# Antibody contacts on ATP synthase subunit epsilon

The target is subunit epsilon of the F0F1 ATP synthase from Spiroplasma, or possibly one domain of it. The site is a patch of strands and neighbouring loops, and the binder is an antibody Fv, made of a heavy-chain and a light-chain variable domain.

Target sequence: MSGLRLKIITPNGIYLDKEVEYVNTQTVAGDMTIYSRHASIVSTLKIGVVKYATDKGIQYVHVHRGLLRVNQNQVLILSQWLYLVDEKGKKTGEKF

Starting antibody: VH: EVQLVESGGGLVQPGGSLRLSCAASGFTISEYFMSWVRQAPGKGLEWVSLILLGGETNYADSVKGRFIISRDNSKNTLYLQMNSLRAEDTAVYYCARAETLVKMDVWGQGTTVTVSS VL: DIQLTQSPSFLSASVGDRVTITCRASQGIGTRLAWYQQKPGKAPKLLIYGADSLESGVPSRFSGSGSGTEFKLTISSLQPEDFATYYCQQGDFSFTLTFGQGTRLEIK

Predicted starting complex, target first:
Amino acid sequence: MSGLRLKIITPNGIYLDKEVEYVNTQTVAGDMTIYSRHASIVSTLKIGVVKYATDKGIQYVHVHRGLLRVNQNQVLILSQWLYLVDEKGKKTGEKF
Amino acid sequence: EVQLVESGGGLVQPGGSLRLSCAASGFTISEYFMSWVRQAPGKGLEWVSLILLGGETNYADSVKGRFIISRDNSKNTLYLQMNSLRAEDTAVYYCARAETLVKMDVWGQGTTVTVSS
Amino acid sequence: DIQLTQSPSFLSASVGDRVTITCRASQGIGTRLAWYQQKPGKAPKLLIYGADSLESGVPSRFSGSGSGTEFKLTISSLQPEDFATYYCQQGDFSFTLTFGQGTRLEIK
């Protein structure tokens, strides 16, 4: 069973390229949770939090003005910049 | 202060039905995977069912078509509806929160189901 | 489904011993493996997640290792409170979970 691959890119480079259990995002078309074998979509992300889980736990990333593409078990997020946050939305990492 | 408390176990006859409840506190259940895991007397742990963030469900083959996992987000409560019960369903049933598919980090105390004539 | 086979099924050891429990998967699972401890009459307790990460509050004498098809739980210096049954568990991307059959660890 092929897993889901999440790649997050900003102008500073590749922030993340990992196998994940899901990606939860907020798009202008609605909130969604993406698992493996999700249908292909392209959408604009709202400014907000992207949540994903690896086998090591849940991570939260605040993204700013981004694009989402899902195709063939790959999730690509392009964002102008981002920073890590905790589950309450509090910044925990530097801007990337 | 994260806690899970199961209830609803008891004695039922074969072919009967029972609904288990799992009340969660200290976290929002729709933000995590939630699972039922059972343990027959003197036996090992057996996964029963999983509910995903968006409400999607999956089941062990041994219970498919007979058990239904569900949740009520307004009550922060997970349920397991058990129908067509059999003797082999006799077990302690645990509710568990899973942060990931390999991190069931919070467990309830279990509720006992006995299926016997 | 993915099968997990633990070895040994039963282990007798003395306080202070180093013990190792092995879990084998019927197919490659990357690092998608957890270890749990269960004492009689109690719910399971998470020890190790993602093959090698220690859960908060778990003593550092517990460690996990492995990837692919073979995984190990190690207790570096056995304590009286470690006598319990230990389970490995996997989760795959079809959202099916599986436990190993368990390893009962007793005091010699």

Residues are numbered sequentially along each chain, not by an antibody numbering scheme. In the starting model, the first and second heavy-chain binding loops, CDR-H1 and CDR-H2, lie against the target's Tyr22, Tyr35, Lys51 and Ile58. CDR-H3 touches the target's Glu21 and its stretch from Thr54 to Ile58, while the light chain reaches target residues including Glu19, Asp55 and Lys56.

All structures and binding effects here come from computation, not from measurement. Each candidate is built on the current lead and compared with it, beginning with the starting antibody.

## Around the target's Lys56, Tyr35 and Glu19

What happens on changing heavy-chain lysine 103 to arginine?

Result: The replacement is expected to reduce affinity greatly. The original CDR-H3 lysine only grazes the target's Lys56, and with arginine the model finds no reliable way to place the antibody. Both side chains are positive, and there are no new contacts to explain the loss. The starting antibody remains the current lead.

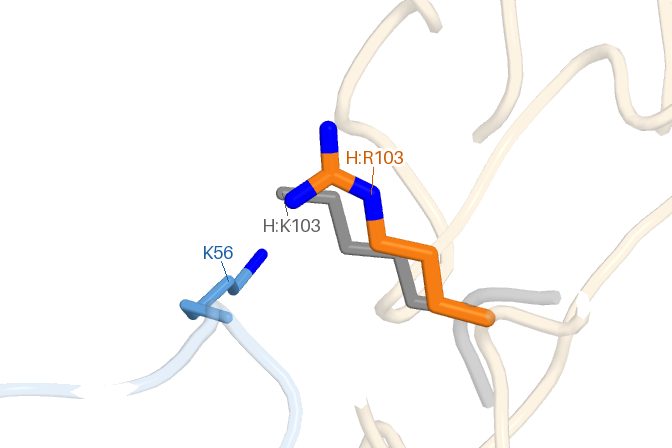
Heavy-chain lysine 103 to arginine near the target's Lys56, with the old side chain gray, the new one orange and the target blue. Dashes in these pictures mark polar contacts in a single prediction; the text follows the consensus of the predictions, so the two can differ.

How does a candidate with heavy-chain glutamate 56 to glutamine compare?

Result: Predicted affinity is about the same. This CDR-H2 residue brushes the target's Tyr35 as either glutamate or glutamine. The replacement removes a charge while keeping the shape, which suggests that the charge matters little at so light a contact. It is not kept.

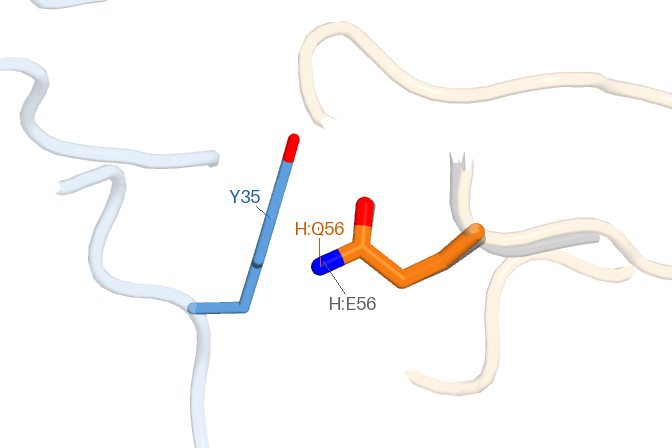
Heavy-chain glutamate 56 to glutamine, beside the target's Tyr35.

What comes of light-chain glycine 30 to lysine?

Result: No real change in affinity is expected. The CDR-L1 glycine has no lasting contact with the target, whereas lysine forms a salt bridge with the target's Glu19. Light-chain Arg32 already pairs with that glutamate, and the cost of taking a flexible lysine out of water may offset the added attraction. The current lead stays as it is.

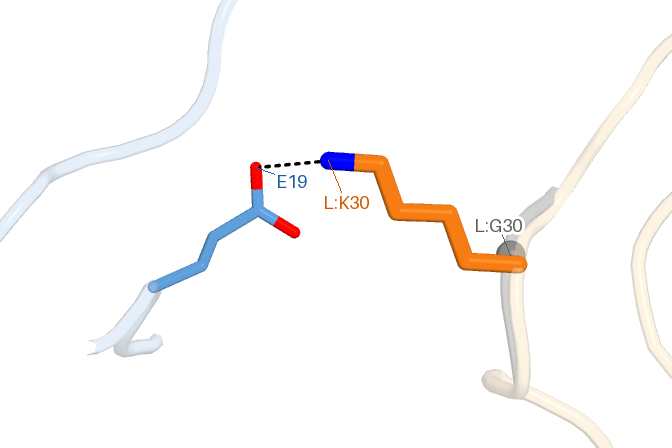
Light-chain glycine 30 to lysine, with the target's Glu19.

What if heavy-chain glutamate 56 to glutamine is combined with heavy-chain lysine 103 to arginine?

Result: Together they are expected to reduce affinity. Heavy-chain Gln56 still brushes the target's Tyr35, and heavy-chain Arg103 only skims the target's Lys56 and Gly57. Heavy-chain Phe33 gains contact with that same tyrosine. However, heavy-chain Tyr32 leaves the target's Ile58, heavy-chain Thr100 stops packing against the target's Asp55, and light-chain Ser53 loses its hydrogen bond to the target's Lys56. The single replacements point to arginine as the likelier cause, and neither is kept.

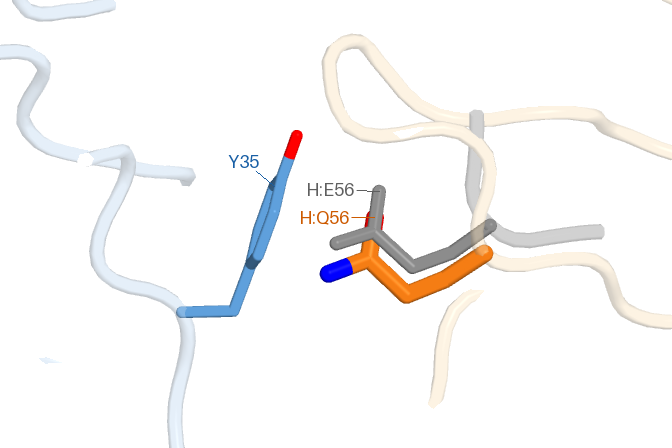
Heavy-chain glutamate 56 to glutamine in the paired candidate, with the target's Tyr35.

What is the effect of light-chain aspartate 92 to asparagine?

Result: Modelled affinity holds roughly level. Neither residue at this CDR-L3 position makes a steady contact with the target, so the lost negative charge has no direct partner there. The current lead keeps its aspartate.

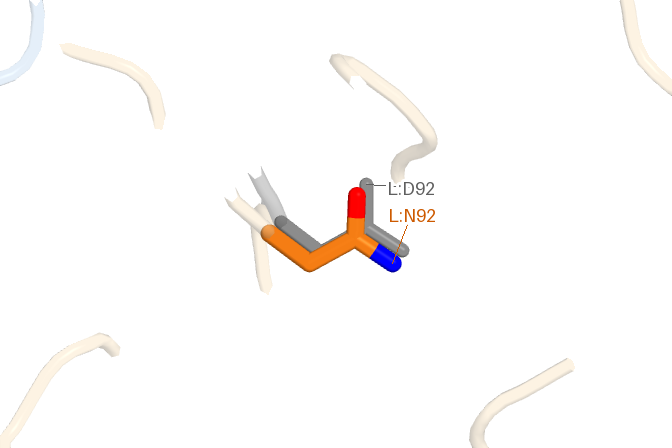
Light-chain aspartate 92 to asparagine, with no target residue close enough to be drawn.

## CDR-H3 and the target loop from Thr54 to Gly57

How does heavy-chain glutamate 99 to leucine fare alongside heavy-chain lysine 103 to arginine?

Result: This pair is expected to enhance affinity. The glutamate rests against the target's Gly57 and Ile58 and hydrogen-bonds to the Ile58 backbone, while leucine only lightly touches the target's Ala53 and Ile58. Heavy-chain Arg103 now donates a hydrogen bond to the backbone of the target's Lys56, where lysine made only glancing contact. Heavy-chain Thr100 also gains a hydrogen bond to the target's Asp55 backbone, and heavy-chain Phe33 meets the target's Tyr35.

Since arginine fares poorly with glutamate at position 99, its value appears to depend on that neighbour. Leucine may spare the cost of burying a charge and let CDR-H3 settle differently, though it is not tested alone. Both replacements enter the current lead.

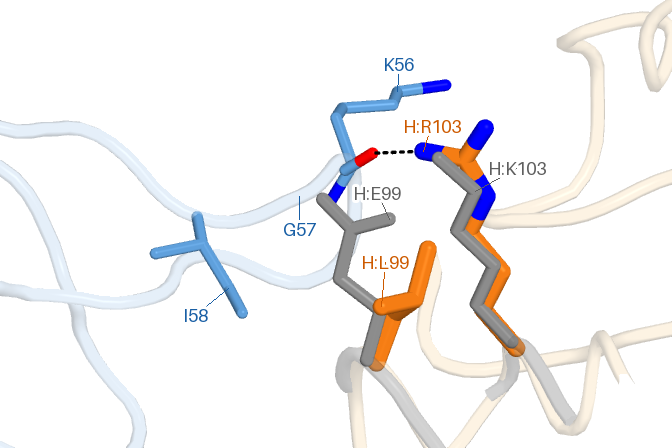
Heavy-chain glutamate 99 to leucine and lysine 103 to arginine, with the target's Lys56, Gly57 and Ile58.

What follows from heavy-chain threonine 100 to serine?

Result: Affinity is predicted to rise. Serine keeps both the packing against the target's Asp55 and the hydrogen bond to its backbone, but gives up threonine's contact with the target's Gly57. The two side chains differ by a methyl group, so a plausible reading is that this spot suits a hydroxyl with little bulk around it. Serine is carried forward.

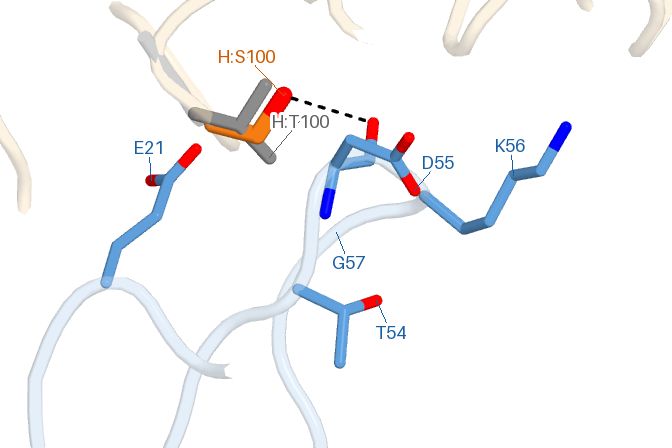
Heavy-chain threonine 100 to serine, with the target's Glu21 and its loop from Thr54 to Gly57.

What about heavy-chain arginine 103 to tryptophan together with light-chain glycine 50 to glutamine?

Result: A large drop in affinity is expected. In the current lead, the arginine hydrogen-bonds to the backbone of the target's Lys56, and the CDR-L2 glycine bonds to the same lysine through its own backbone. The candidate has no dependable modelled pose. A rigid indole ring or a side chain added to glycine could each crowd this loop, but their effects cannot be separated. Both are dropped.

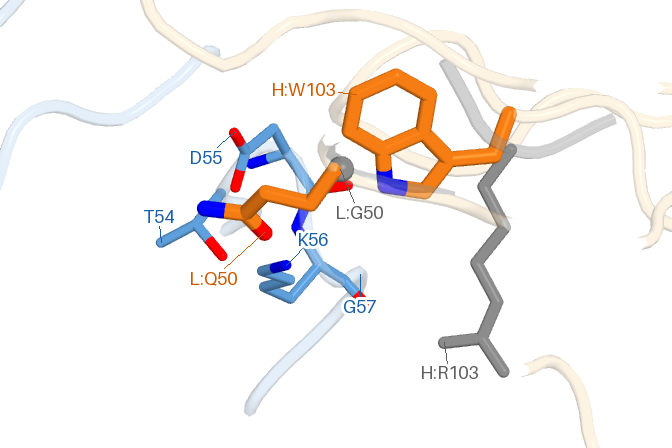
Heavy-chain arginine 103 to tryptophan and light-chain glycine 50 to glutamine, laid onto the earlier design's pose beside the target's Thr54 to Gly57.

What does heavy-chain alanine 98 to leucine do?

Result: It is expected to enhance affinity. Neither alanine nor leucine stays in contact with the target, so the contacts do not explain the gain. The larger hydrophobic side chain might support the base of CDR-H3 from within the antibody. This candidate becomes the current lead.

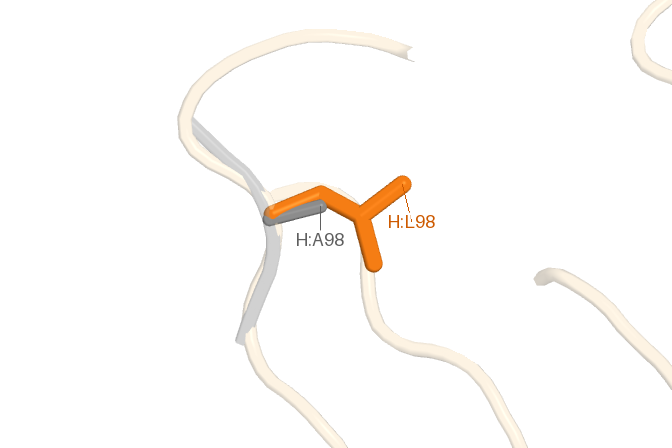
Heavy-chain alanine 98 to leucine, with no target residue near enough to appear.

## The light-chain loops and heavy-chain position 100

Where does light-chain serine 94 to lysine leave the design?

Result: Expected affinity is essentially unchanged. Both serine and lysine at this CDR-L3 position lie against the target's Met1. The added charge finds no salt-bridge partner, and this contact at the end of the target chain seems tolerant of side-chain length. Serine stays.

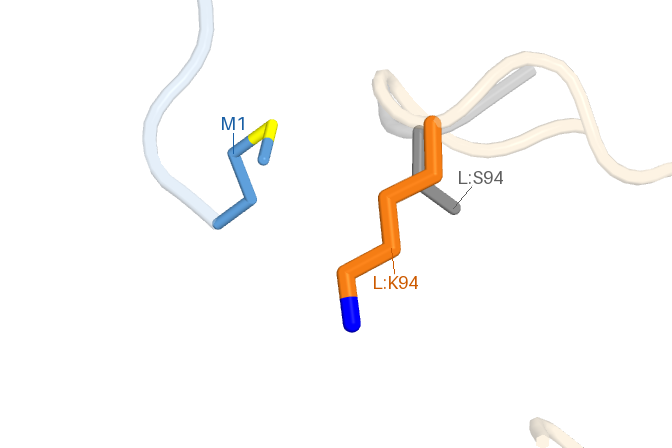
Light-chain serine 94 to lysine, against the target's Met1.

How does the interface respond to heavy-chain serine 100 to aspartate?

Result: The replacement is expected to reduce affinity sharply. Serine sits against the target's Asp55 and hydrogen-bonds to its backbone, while the aspartate candidate cannot be placed with confidence. Aspartate is larger, lacks a hydroxyl to donate a hydrogen bond, and would bring a negative charge close to another. Any of these could contribute, and the current lead retains serine.

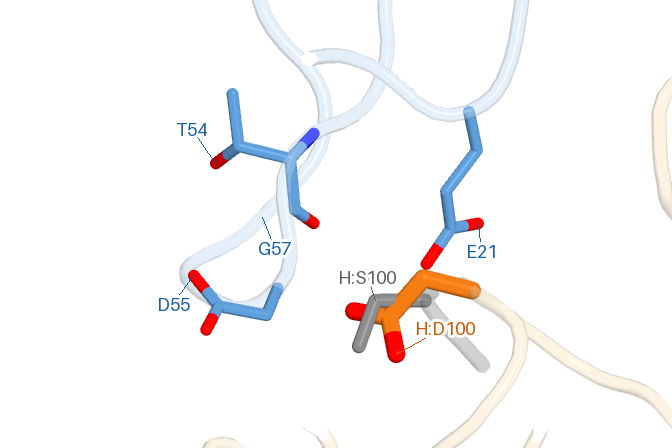
Heavy-chain serine 100 to aspartate, with the target's Glu21, Thr54, Asp55 and Gly57.

What happens when light-chain glycine 30 to lysine accompanies light-chain phenylalanine 95 to tryptophan?

Result: The combination is expected to enhance affinity. Lysine again adds a salt bridge to the target's Glu19 where glycine has no steady contact. In CDR-L3, tryptophan takes over phenylalanine's packing against the target's Tyr35, offering a broader aromatic face. The lysine's earlier neutral result hints that tryptophan matters, but that test used a different lead and tryptophan is not tried alone. The credit belongs to the pair, and both are kept.

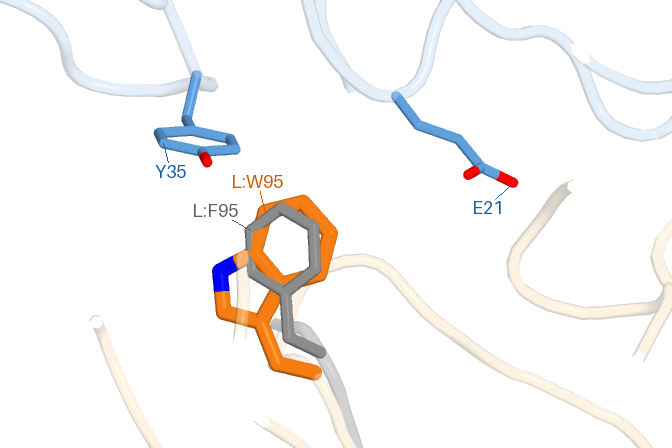
Light-chain phenylalanine 95 to tryptophan, with the target's Glu21 and Tyr35.

In this setting, what is the outcome of heavy-chain serine 100 to threonine?

Result: Predicted affinity falls steeply. Threonine preserves serine's packing and hydrogen bond at the target's Asp55 and touches the target's Gly57 again, while light-chain Ser94 loses the target's Met1. These small shifts hardly account for the size of the loss, but its direction agrees with the earlier comparison and suggests that the methyl group fits poorly. Serine remains.

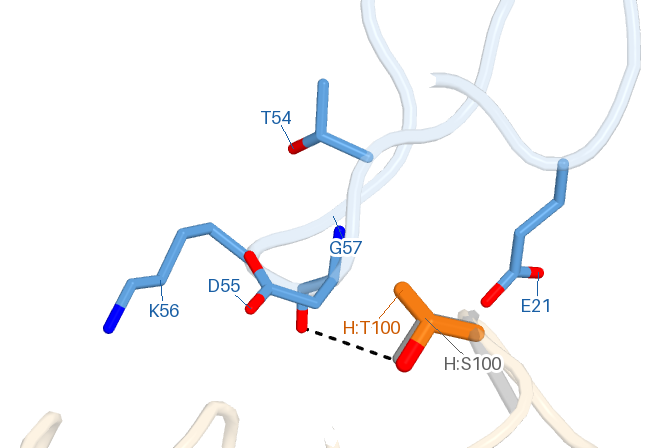
Heavy-chain serine 100 to threonine, beside the target's Glu21 and Thr54 to Gly57.

## CDR-H1, CDR-H3 and the surface near the target's Ile58

How does heavy-chain tyrosine 32 to tryptophan compare with the current lead?

Result: Much weaker binding is predicted. The CDR-H1 tyrosine packs against the target's Ile58 and, in this lead, hydrogen-bonds to the target's Glu87. Tryptophan keeps the packing but loses the bond. The position probably benefits from a ring with a hydroxyl at its tip, so tyrosine is retained.

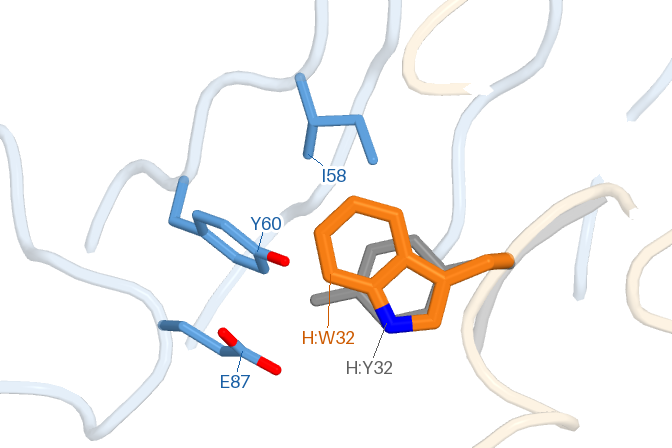
Heavy-chain tyrosine 32 to tryptophan, with the target's Ile58, Tyr60 and Glu87.

What comes of pairing heavy-chain leucine 99 to glutamate with heavy-chain serine 100 to threonine?

Result: This candidate is expected to reduce affinity substantially. Leucine only skims the target's Ala53, Gly57 and Ile58, whereas glutamate packs against the last two and regains its hydrogen bond to the Ile58 backbone. Threonine touches the target's Asp55 and Gly57 but lacks serine's hydrogen bond to the Asp55 backbone, and light-chain Phe93 loses the target's Met1. Threonine alone already brings a large predicted loss, so glutamate's share is unclear. Neither is adopted.

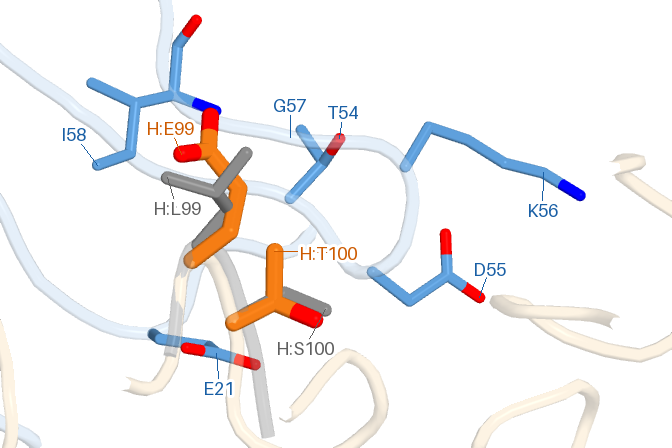
Heavy-chain leucine 99 to glutamate and serine 100 to threonine, with the target's Glu21 and Thr54 to Ile58.

What is the effect of heavy-chain leucine 99 to phenylalanine plus light-chain aspartate 52 to asparagine?

Result: Lower affinity is expected. Phenylalanine presses against the target's Gly57 and Ile58, which leucine only grazes. In CDR-L2, asparagine makes a neutral hydrogen bond to the target's Lys56 in place of aspartate's salt bridge, and heavy-chain Glu56 loses its packing against the target's Tyr35. The lost charge pair, the bulkier ring or both could be responsible. The current lead is unchanged.

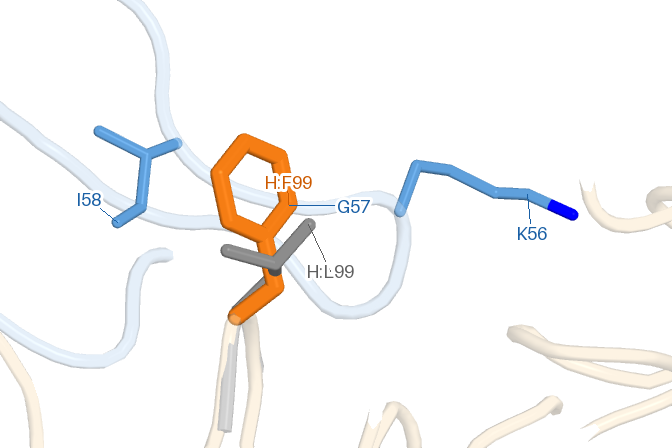
Heavy-chain leucine 99 to phenylalanine, with the target's Lys56, Gly57 and Ile58.

How does a candidate with heavy-chain phenylalanine 33 to isoleucine and heavy-chain valine 102 to histidine fare?

Result: The two are expected to reduce affinity by a wide margin. In the current lead, the CDR-H1 phenylalanine packs against the target's Tyr22 and Tyr35, and the CDR-H3 valine rests on the target's Asp55. No trustworthy pose emerges for the candidate. Isoleucine removes a flat aromatic surface and histidine puts a larger, polar ring in valine's place, but neither can be blamed individually. Both are discarded.

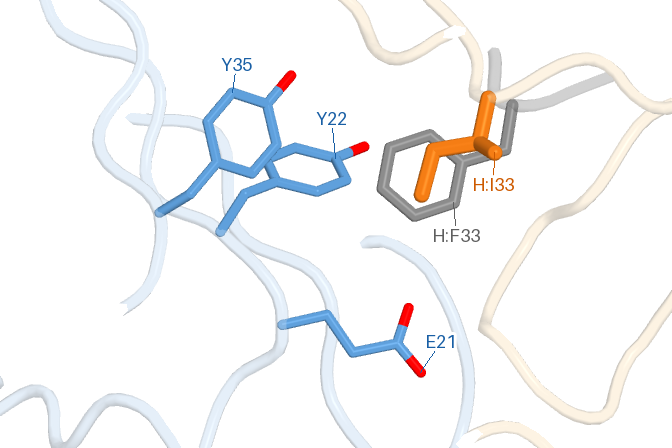
Heavy-chain phenylalanine 33 to isoleucine, with the target's Glu21, Tyr22 and Tyr35.

## The interface as a whole

The best design is the current lead, which carries heavy-chain alanine 98 to leucine, glutamate 99 to leucine, threonine 100 to serine and lysine 103 to arginine, along with light-chain glycine 30 to lysine and phenylalanine 95 to tryptophan. It is expected to bind much more strongly than the starting antibody, and its interface is modelled with confidence.

Final antibody: VH: EVQLVESGGGLVQPGGSLRLSCAASGFTISEYFMSWVRQAPGKGLEWVSLILLGGETNYADSVKGRFIISRDNSKNTLYLQMNSLRAEDTAVYYCARLLSLVRMDVWGQGTTVTVSS VL: DIQLTQSPSFLSASVGDRVTITCRASQGIKTRLAWYQQKPGKAPKLLIYGADSLESGVPSRFSGSGSGTEFKLTISSLQPEDFATYYCQQGDFSWTLTFGQGTRLEIK

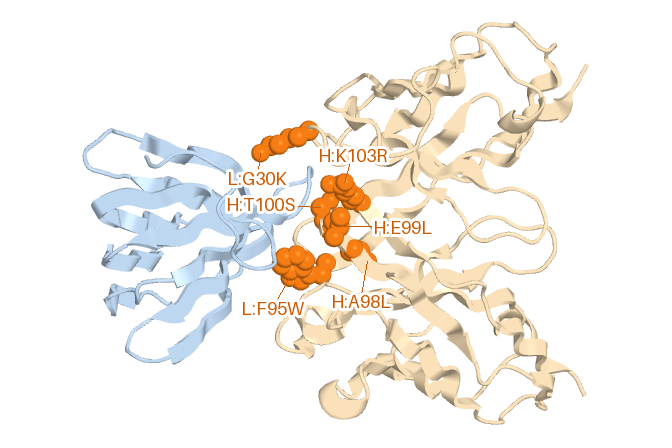
The whole final complex, with the target pale blue, the antibody pale orange and the side chains that differ from the start as orange spheres.

At the target's Asp55 and Lys56, the predictions favor well-placed polar partners. Heavy-chain position 100 does best with a small serine, and heavy-chain Arg103 bonds to the target backbone when paired with Leu99. Heavy-chain Leu98 helps without a steady target contact. Heavy-chain Val102 and light-chain Thr31, Tyr49, Gly50, Asp52 and Ser53 complete the modelled grip on this loop.

Elsewhere, the favored design sets heavy-chain Tyr32 against the target's Ile58 and Glu87, and the aromatic heavy-chain Phe33 and light-chain Trp95 against the target's Tyr35. Heavy-chain Leu53 and Phe33 cover the target's Tyr22, while heavy-chain Leu101 and light-chain Phe93 meet its Glu21. Positive light-chain Arg32 and Lys30 face the target's Glu19, although the lysine shows no predicted gain alone.

The predictions argue against threonine or aspartate at heavy-chain position 100, tryptophan at heavy-chain position 32, and heavy-chain Arg103 alongside Glu99. They also disfavor the tested pairs that add bulk around the target's Asp55 to Ile58 stretch, though the individual causes remain uncertain. On this surface, they favor a CDR-H3 whose residues suit one another and the target loop over one that simply makes more contact.